This site posed a mixed chemical problem: a binder had to cover hydrophobic and proline side chains spread across strands and loops, while also satisfying a lysine, a glutamate and a histidine among them. The target was a ubiquitin-like domain-containing protein from Blepharisma stoltei, possibly just one domain of it.

Target sequence: MASVCFIFPNSSQKLEAEISGELTIRSVKQDLLSKRWPQDQISREKVDSLRFFCMGKELQDDQKLRDYSLPDTNVPIPIHVHIIKTSITRPESHGDGKWCCSCQMF

Starting nanobody: QVQLQESGGGLVQAGGSLRLSCAASAAGLRVEYMGWYRQAPGKERAAAAAAWSDGTAHAADSVKGRFTISRDNAKNTVYLQMNSLKPEDTAVYYCAADVYDGGYNFYWGQGTQVTVSS

Predicted starting complex, target first:
């Protein structure tokens, strides 16, 4: 079990949790959304995806929590949660290679 | 850009005390977390103590009762009072801070050496 603390942007609430190191980051994100989502955040139905940042590194969905060599201590390790909100996506009427504001579409 | 400045390390005899300080140059920014990490020779960097902006504090079991973390939110400064030092506390001690600066920025200090002689 790893001791972590999820930190949400623009909120004073933080969430301490004990998470199995055998879980993938994808599973941890799903557990956070389904079981532990803070009441002061946007509705979980408006969340498209989450990004986790720990100690300056983005945690990848396919990796397990223990793959990041977290310290073996009872001191919670901060994990920043970045929320990617569901938005009205411009229709992809024809596949002509349009760009979004800050990323490549496709 | 945020910088962390540690001070207070040094050489001390077992049973002695040291007080570490770390100031973050983060005026006007929200600093949610400040902590002390340590890296002993041949070991991975590990958290020793952490202090959150809401007053919550944690200490690793290996140092609980001997180390006390405190912070001054107005100065963005964290302190580590280290008492009853043991040779196994010998390490480079790093200050760390989470700073909300329009992104997810985690900053490290340069480290300060603490050496505890038997």
């Amino acid at each position: 079990m790893a001791s972590v603390c999820f930190i949400f942007p623009n909120s004073s609430q933080k969430l301490e949790a004990e998470i199995s190191g055998e879980l993938t980051i994808r599973s941890v994100k799903q557990d956070l959304l389904s079981k532990r989502w803070p009441q002061d955040q946007i509705s979980r139905e408006k969340v498209d995806s989450l990004r986790f940042f720990c100690m300056g590194k983005e945690l990848q969905d396919d990796q397990k929590l223990r793959d990041y060599s977290l310290p073996d201590t009872n001191v919670p390790i901060p994990i920043h949660v970045h929320i990617i909100k569901t938005s009205i996506t411009r229709p992809e009427s024809h596949g002509d290679g349009k760009w979004c504001c800050s990323c490549q579409m496709f | 850009q945020v910088q962390l400045q540690e001070s207070g390390g040094g050489l001390v005899q077992a049973g002695g005390s040291l007080r570490l300080s770390c100031a973050a140059s983060a005026a006007g920014l929200r600093v949610e977390y400040m902590g002390w990490y340590r890296q002993a020779p041949g070991k991975e960097r590990a958290a020793a103590a952490a202090a959150w902006s809401d007053g919550t504090a944690h200490a690793a079991d290996s140092v609980k009762g001997r180390f006390t973390i405190s912070r001054d939110n107005a100065k963005n400064t964290v302190y580590l009072q280290m008492n009853s030092l043991k040779p196994e506390d010998t390490a480079v001690y790093y200050c760390a801070a989470d700073v909300y600066d329009g992104g997810y920025n985690f900053y490290w200090g340069q480290g300060t050496q603490v050496t505890v002689s038997s």

The structures and binding effects described here were all computed, not measured. Numbering runs sequentially along each chain, without an antibody scheme. Each mutant was made from, and compared with, the best design so far, called the baseline.

## Mutant 1: positions 58 and 100

The binder received tyrosine in place of His58 and aspartate in place of Tyr100. His58 had hydrogen-bonded to target Glu16 and rested against Pro76, while Tyr100 had no steady partner. The pair was expected to hurt and was dropped. No reliable complex emerged, and neither mutation could be blamed alone.

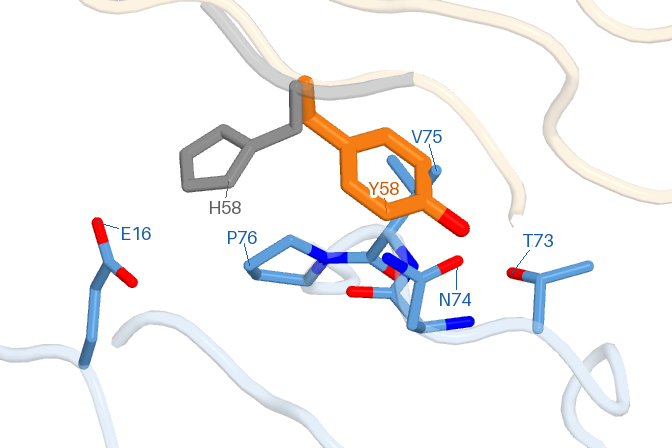
Tyrosine (orange) in place of His58 (gray), overlaid on the baseline pose near target Glu16, Val75 and Pro76 (blue). Here and below, any dashes link polar atoms that lie close in one sampled model; the description keeps to bonds found in a majority of the models.

## Mutant 2: position 30

Serine went in place of Arg30, a CDR1 residue with no lasting target contact. The predicted effect was neutral, so the baseline stayed. Serine found no partner either, which probably explained the indifference, although binder Tyr104 lost touch with target His82.

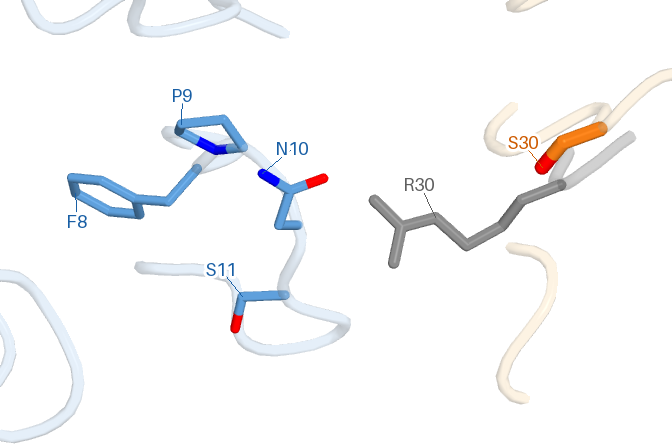
Serine in place of Arg30, with target Phe8, Pro9, Asn10 and Ser11.

## Mutant 3: position 98

Glycine in place of Asp98 removed a CDR3 side chain that lay against target His80 and hydrogen-bonded to it. The predicted effect was negative. The binder could not be placed with confidence, suggesting that the carboxylate helped anchor it, though glycine may also have loosened the loop.

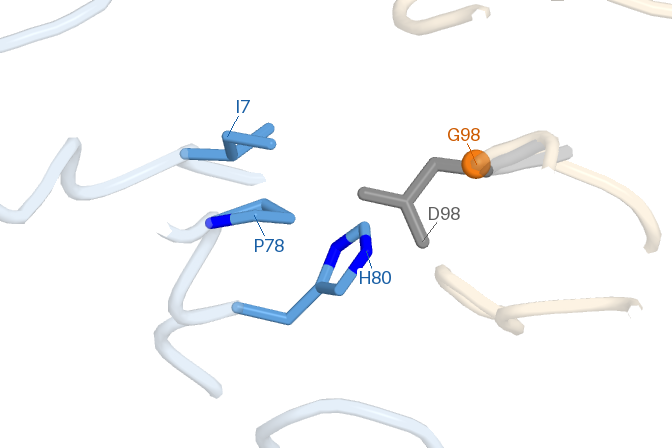
Glycine in place of Asp98, overlaid on the baseline pose near target Ile7, Pro78 and His80.

## Mutant 4: position 58

Aspartate in place of His58 changed the CDR2 residue touching target Glu16 and Pro76. This was expected to hurt, and histidine stayed. The pose became uncertain, plausibly because a hydrogen-bond donor had given way to a negative charge facing the glutamate.

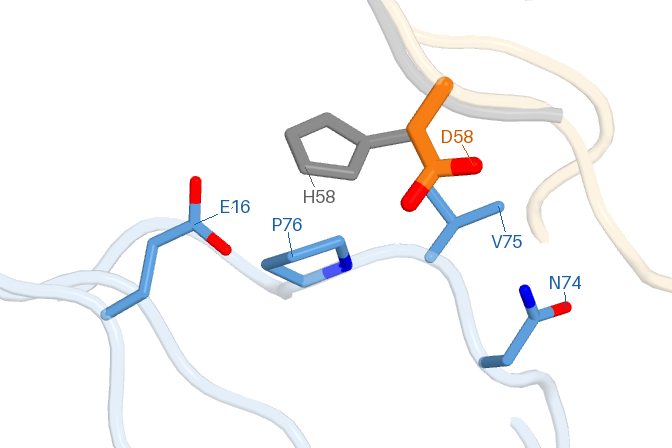
Aspartate in place of His58, overlaid on the baseline pose near target Glu16 and Pro76.

## Mutant 5: position 52

Tyrosine went in place of Trp52, whose indole reached from CDR2 to target Cys5, Ile7, Lys14 and Pro78. The predicted effect was strongly positive, and this became the baseline.

Tyr52 kept all four contacts and added a hydrogen bond to the backbone of target Pro76. Elsewhere, binder Glu32 and Asp54 gained packing against target His80 and Lys14 respectively, while binder Tyr104 left target His82. The smaller ring may have let the surfaces settle together, with the hydroxyl as a possible further benefit.

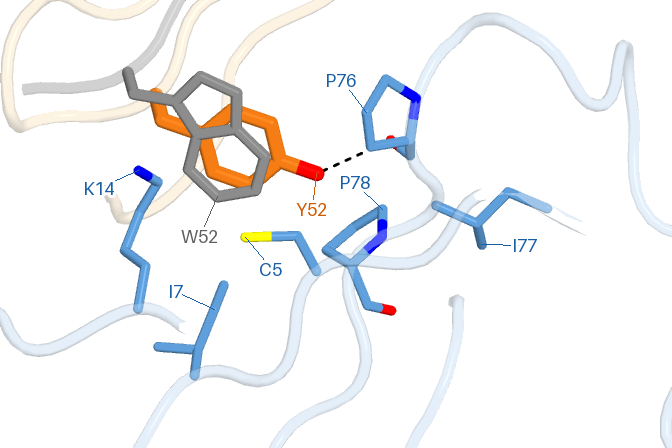
Tyrosine in place of Trp52, with target Cys5, Ile7, Lys14, Pro76 and Pro78.

## Mutant 6: position 106

Tyrosine in place of Phe106 added a hydroxyl to a CDR3 ring resting on target Met55. The mutation was expected to hurt and was not kept. Tyrosine still touched Met55, so the contacts did not explain the loss. Perhaps the hydroxyl was partly buried without a partner.

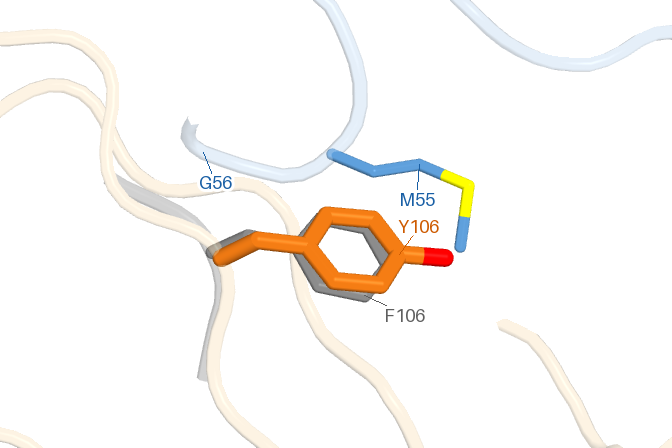
Tyrosine in place of Phe106, with target Met55 and Gly56.

## Mutant 7: position 54

Lysine in place of Asp54 reversed the charge of a CDR2 residue that formed a salt bridge with target Lys14. A large negative effect was predicted. No convincing pose remained, most likely because attraction had turned into repulsion between two lysines.

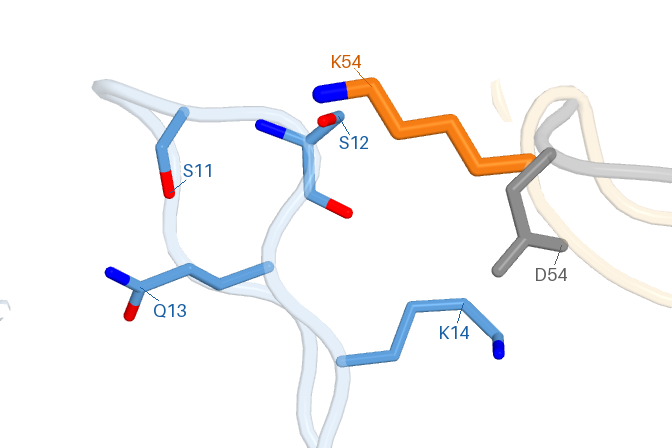
Lysine in place of Asp54, overlaid on the baseline pose near target Gln13 and Lys14.

## Mutant 8: position 52

Aspartate went in place of Tyr52, which covered target Cys5, Ile7, Lys14 and Pro78 and bonded to the Pro76 backbone. It was expected to hurt badly. The complex was no longer well defined. A short, charged side chain presumably could not cover this largely nonpolar patch and was costly to strip of water.

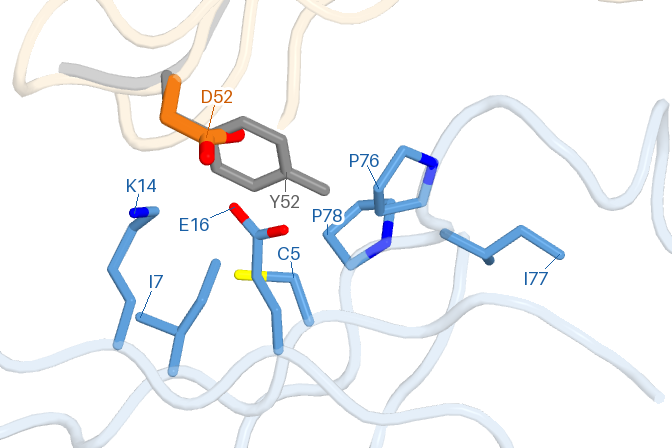
Aspartate in place of Tyr52, overlaid on the baseline pose near target Cys5, Ile7, Lys14 and Pro78.

## Mutant 9: position 106

This mutant carried tryptophan in place of Phe106, whose only target partner was Met55. It was expected to help and became the baseline, with Tyr52 retained. The indole touched target Pro78 as well as Met55, so its broader face probably bridged two nonpolar side chains where phenylalanine and tyrosine had reached one.

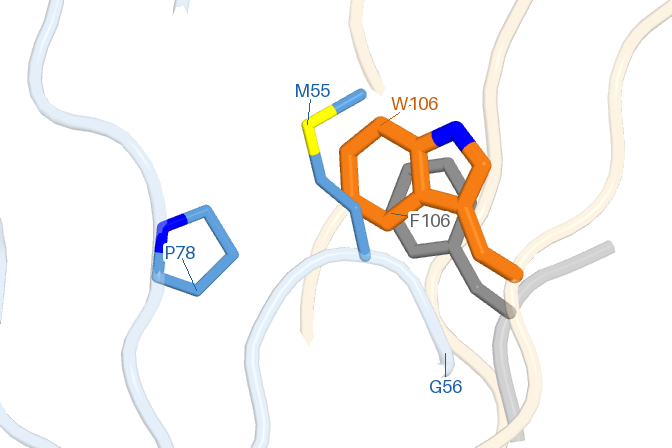
Tryptophan in place of Phe106, with target Met55, Gly56 and Pro78.

## Mutant 10: positions 33 and 98

Valine in place of Tyr33 came with asparagine in place of Asp98. The CDR1 tyrosine had leaned on target Pro78, and the aspartate had bonded to target His80. Together their predicted effect was strongly negative. No dependable pose was found. Lost ring packing, lost charge or both could have been responsible.

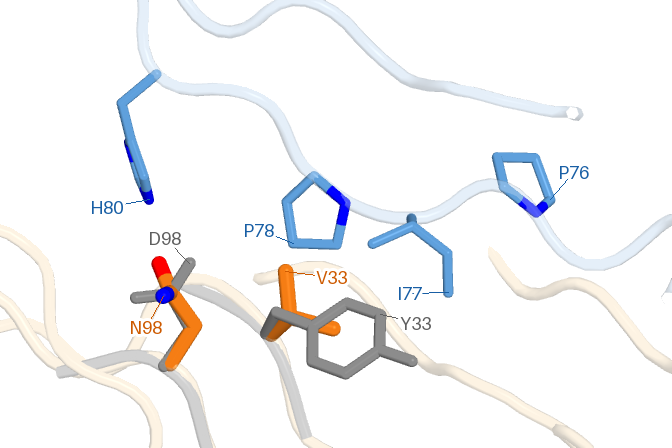
Valine in place of Tyr33 and asparagine in place of Asp98, overlaid on the baseline pose near target Pro78 and His80.

## Mutant 11: position 98

Glutamate in place of Asp98 lengthened the binder's acidic partner for target His80 by one carbon. This was expected to hurt, so aspartate stayed. Glutamate preserved both the hydrogen bond and the packing, and binder His58 gained target Val75. However, binder Tyr37 and Tyr104 lost target Pro71 and Phe53 respectively. The extra length may have nudged the rest of the interface out of position.

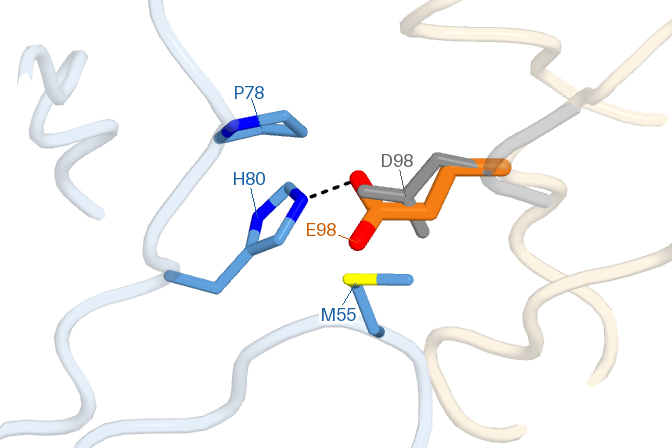
Glutamate in place of Asp98, with target Met55, Pro78 and His80.

## Mutant 12: positions 52 and 58

The binder took phenylalanine in place of Tyr52 and tyrosine in place of His58. Tyr52 had covered the target's Ile7 patch and bonded to its Pro76 backbone, while His58 had engaged target Glu16 and Pro76. Little change was predicted, and the baseline stood.

Phe52 kept the packing without the hydrogen bond. Tyr58 bonded to target Glu16 and lay against it, Val75 and Pro76. Either both mutations were harmless or a gain offset a loss, so the value of the Tyr52 hydroxyl remained open.

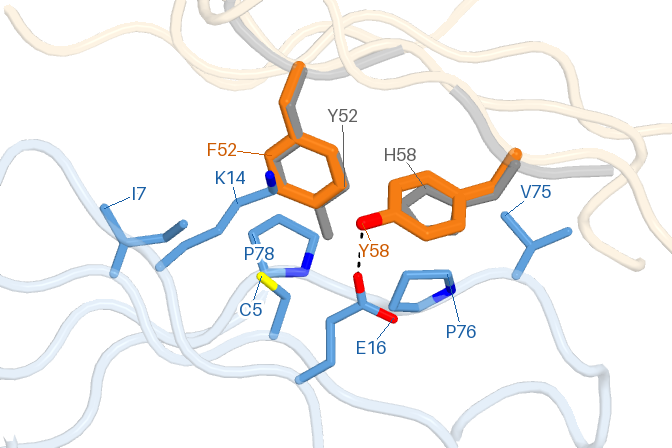
Phenylalanine in place of Tyr52 and tyrosine in place of His58, with target Ile7, Glu16, Val75 and Pro76.

## Mutant 13: position 58

Methionine went in place of His58, the partner of target Glu16 and Pro76. The predicted effect was large and negative. The binder had no trustworthy placement, perhaps because methionine offered neither a donor for the glutamate nor a flat ring for the proline.

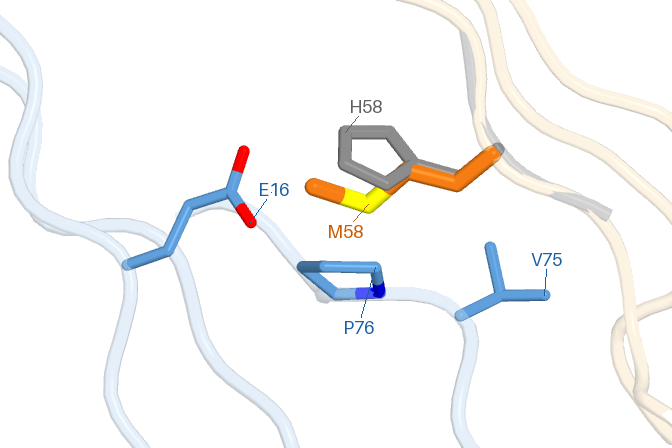
Methionine in place of His58, overlaid on the baseline pose near target Glu16, Val75 and Pro76.

## Mutant 14: position 52

Isoleucine in place of Tyr52 put a branched chain where the ring had met target Cys5, Ile7, Lys14, Pro76 and Pro78. It was expected to hurt severely. Only the Lys14 contact survived, and binder Thr56 lost its hydrogen bond to that lysine. Hydrophobicity without a ring's reach was apparently not enough.

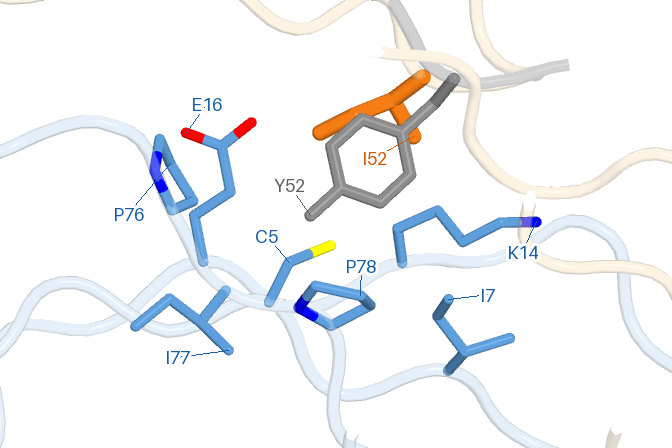
Isoleucine in place of Tyr52, with target Cys5, Ile7, Lys14 and Pro78.

## Mutant 15: positions 103 and 104

CDR3 received arginine in place of Gly103, which had no consistent contact, and tryptophan in place of Tyr104, which touched target Phe53 and His80. The predicted effect was positive, and both entered the baseline. Arg103 hydrogen-bonded to the backbone of target Gly56, while Trp104 retained only His80. The new bond or the larger ring may have helped, but neither was tested alone.

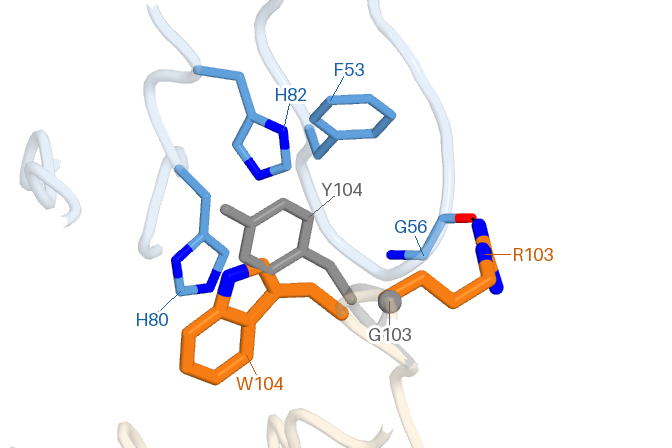
Arginine in place of Gly103 and tryptophan in place of Tyr104, with target Phe53, Gly56 and His80.

## Mutant 16: position 58

Aspartate in place of His58 was tried on the updated baseline, where histidine still met target Glu16 and Pro76. It was expected to hurt greatly and was discarded. The pose was again unresolved, suggesting that gains elsewhere could not offset two facing carboxylates.

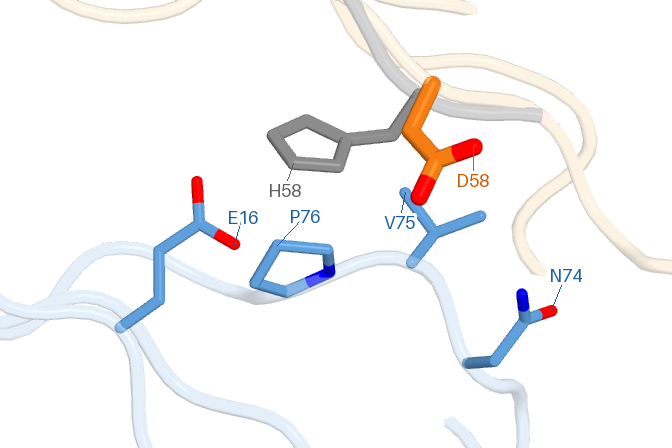
Aspartate in place of His58, overlaid on the baseline pose near target Glu16, Asn74 and Pro76.

## What the predictions favored

The best design was mutant 15, carrying Tyr52, Arg103, Trp104 and Trp106. Its interface was modelled with confidence, and its predicted binding was far better than the starting nanobody's.

Final sequence: QVQLQESGGGLVQAGGSLRLSCAASAAGLRVEYMGWYRQAPGKERAAAAAAYSDGTAHAADSVKGRFTISRDNAKNTVYLQMNSLKPEDTAVYYCAADVYDGRWNWYWGQGTQVTVSS

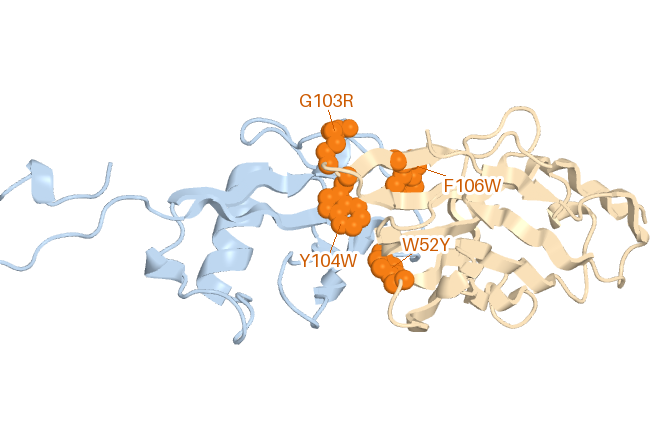
The final complex, with the target pale blue, the binder pale orange and side chains differing from the start as orange spheres.

The predictions favored aromatic rings fitted to each nonpolar patch: tyrosine at binder position 52 over target Cys5, Ile7 and Pro78, and tryptophan at 106 across target Met55 and Pro78. Around these, they favored binder Asp54 for target Lys14, a hydrogen-bonding ring such as His58 for target Glu16, and the short Asp98 for target His80. Binder Arg103 and Trp104 were favored as a pair.

They disfavored like charges facing target Lys14 or Glu16. On the binder, they also argued against nonaromatic residues at 52 or 58, tryptophan at 52, tyrosine at 106, and removing or lengthening the side chain at 98.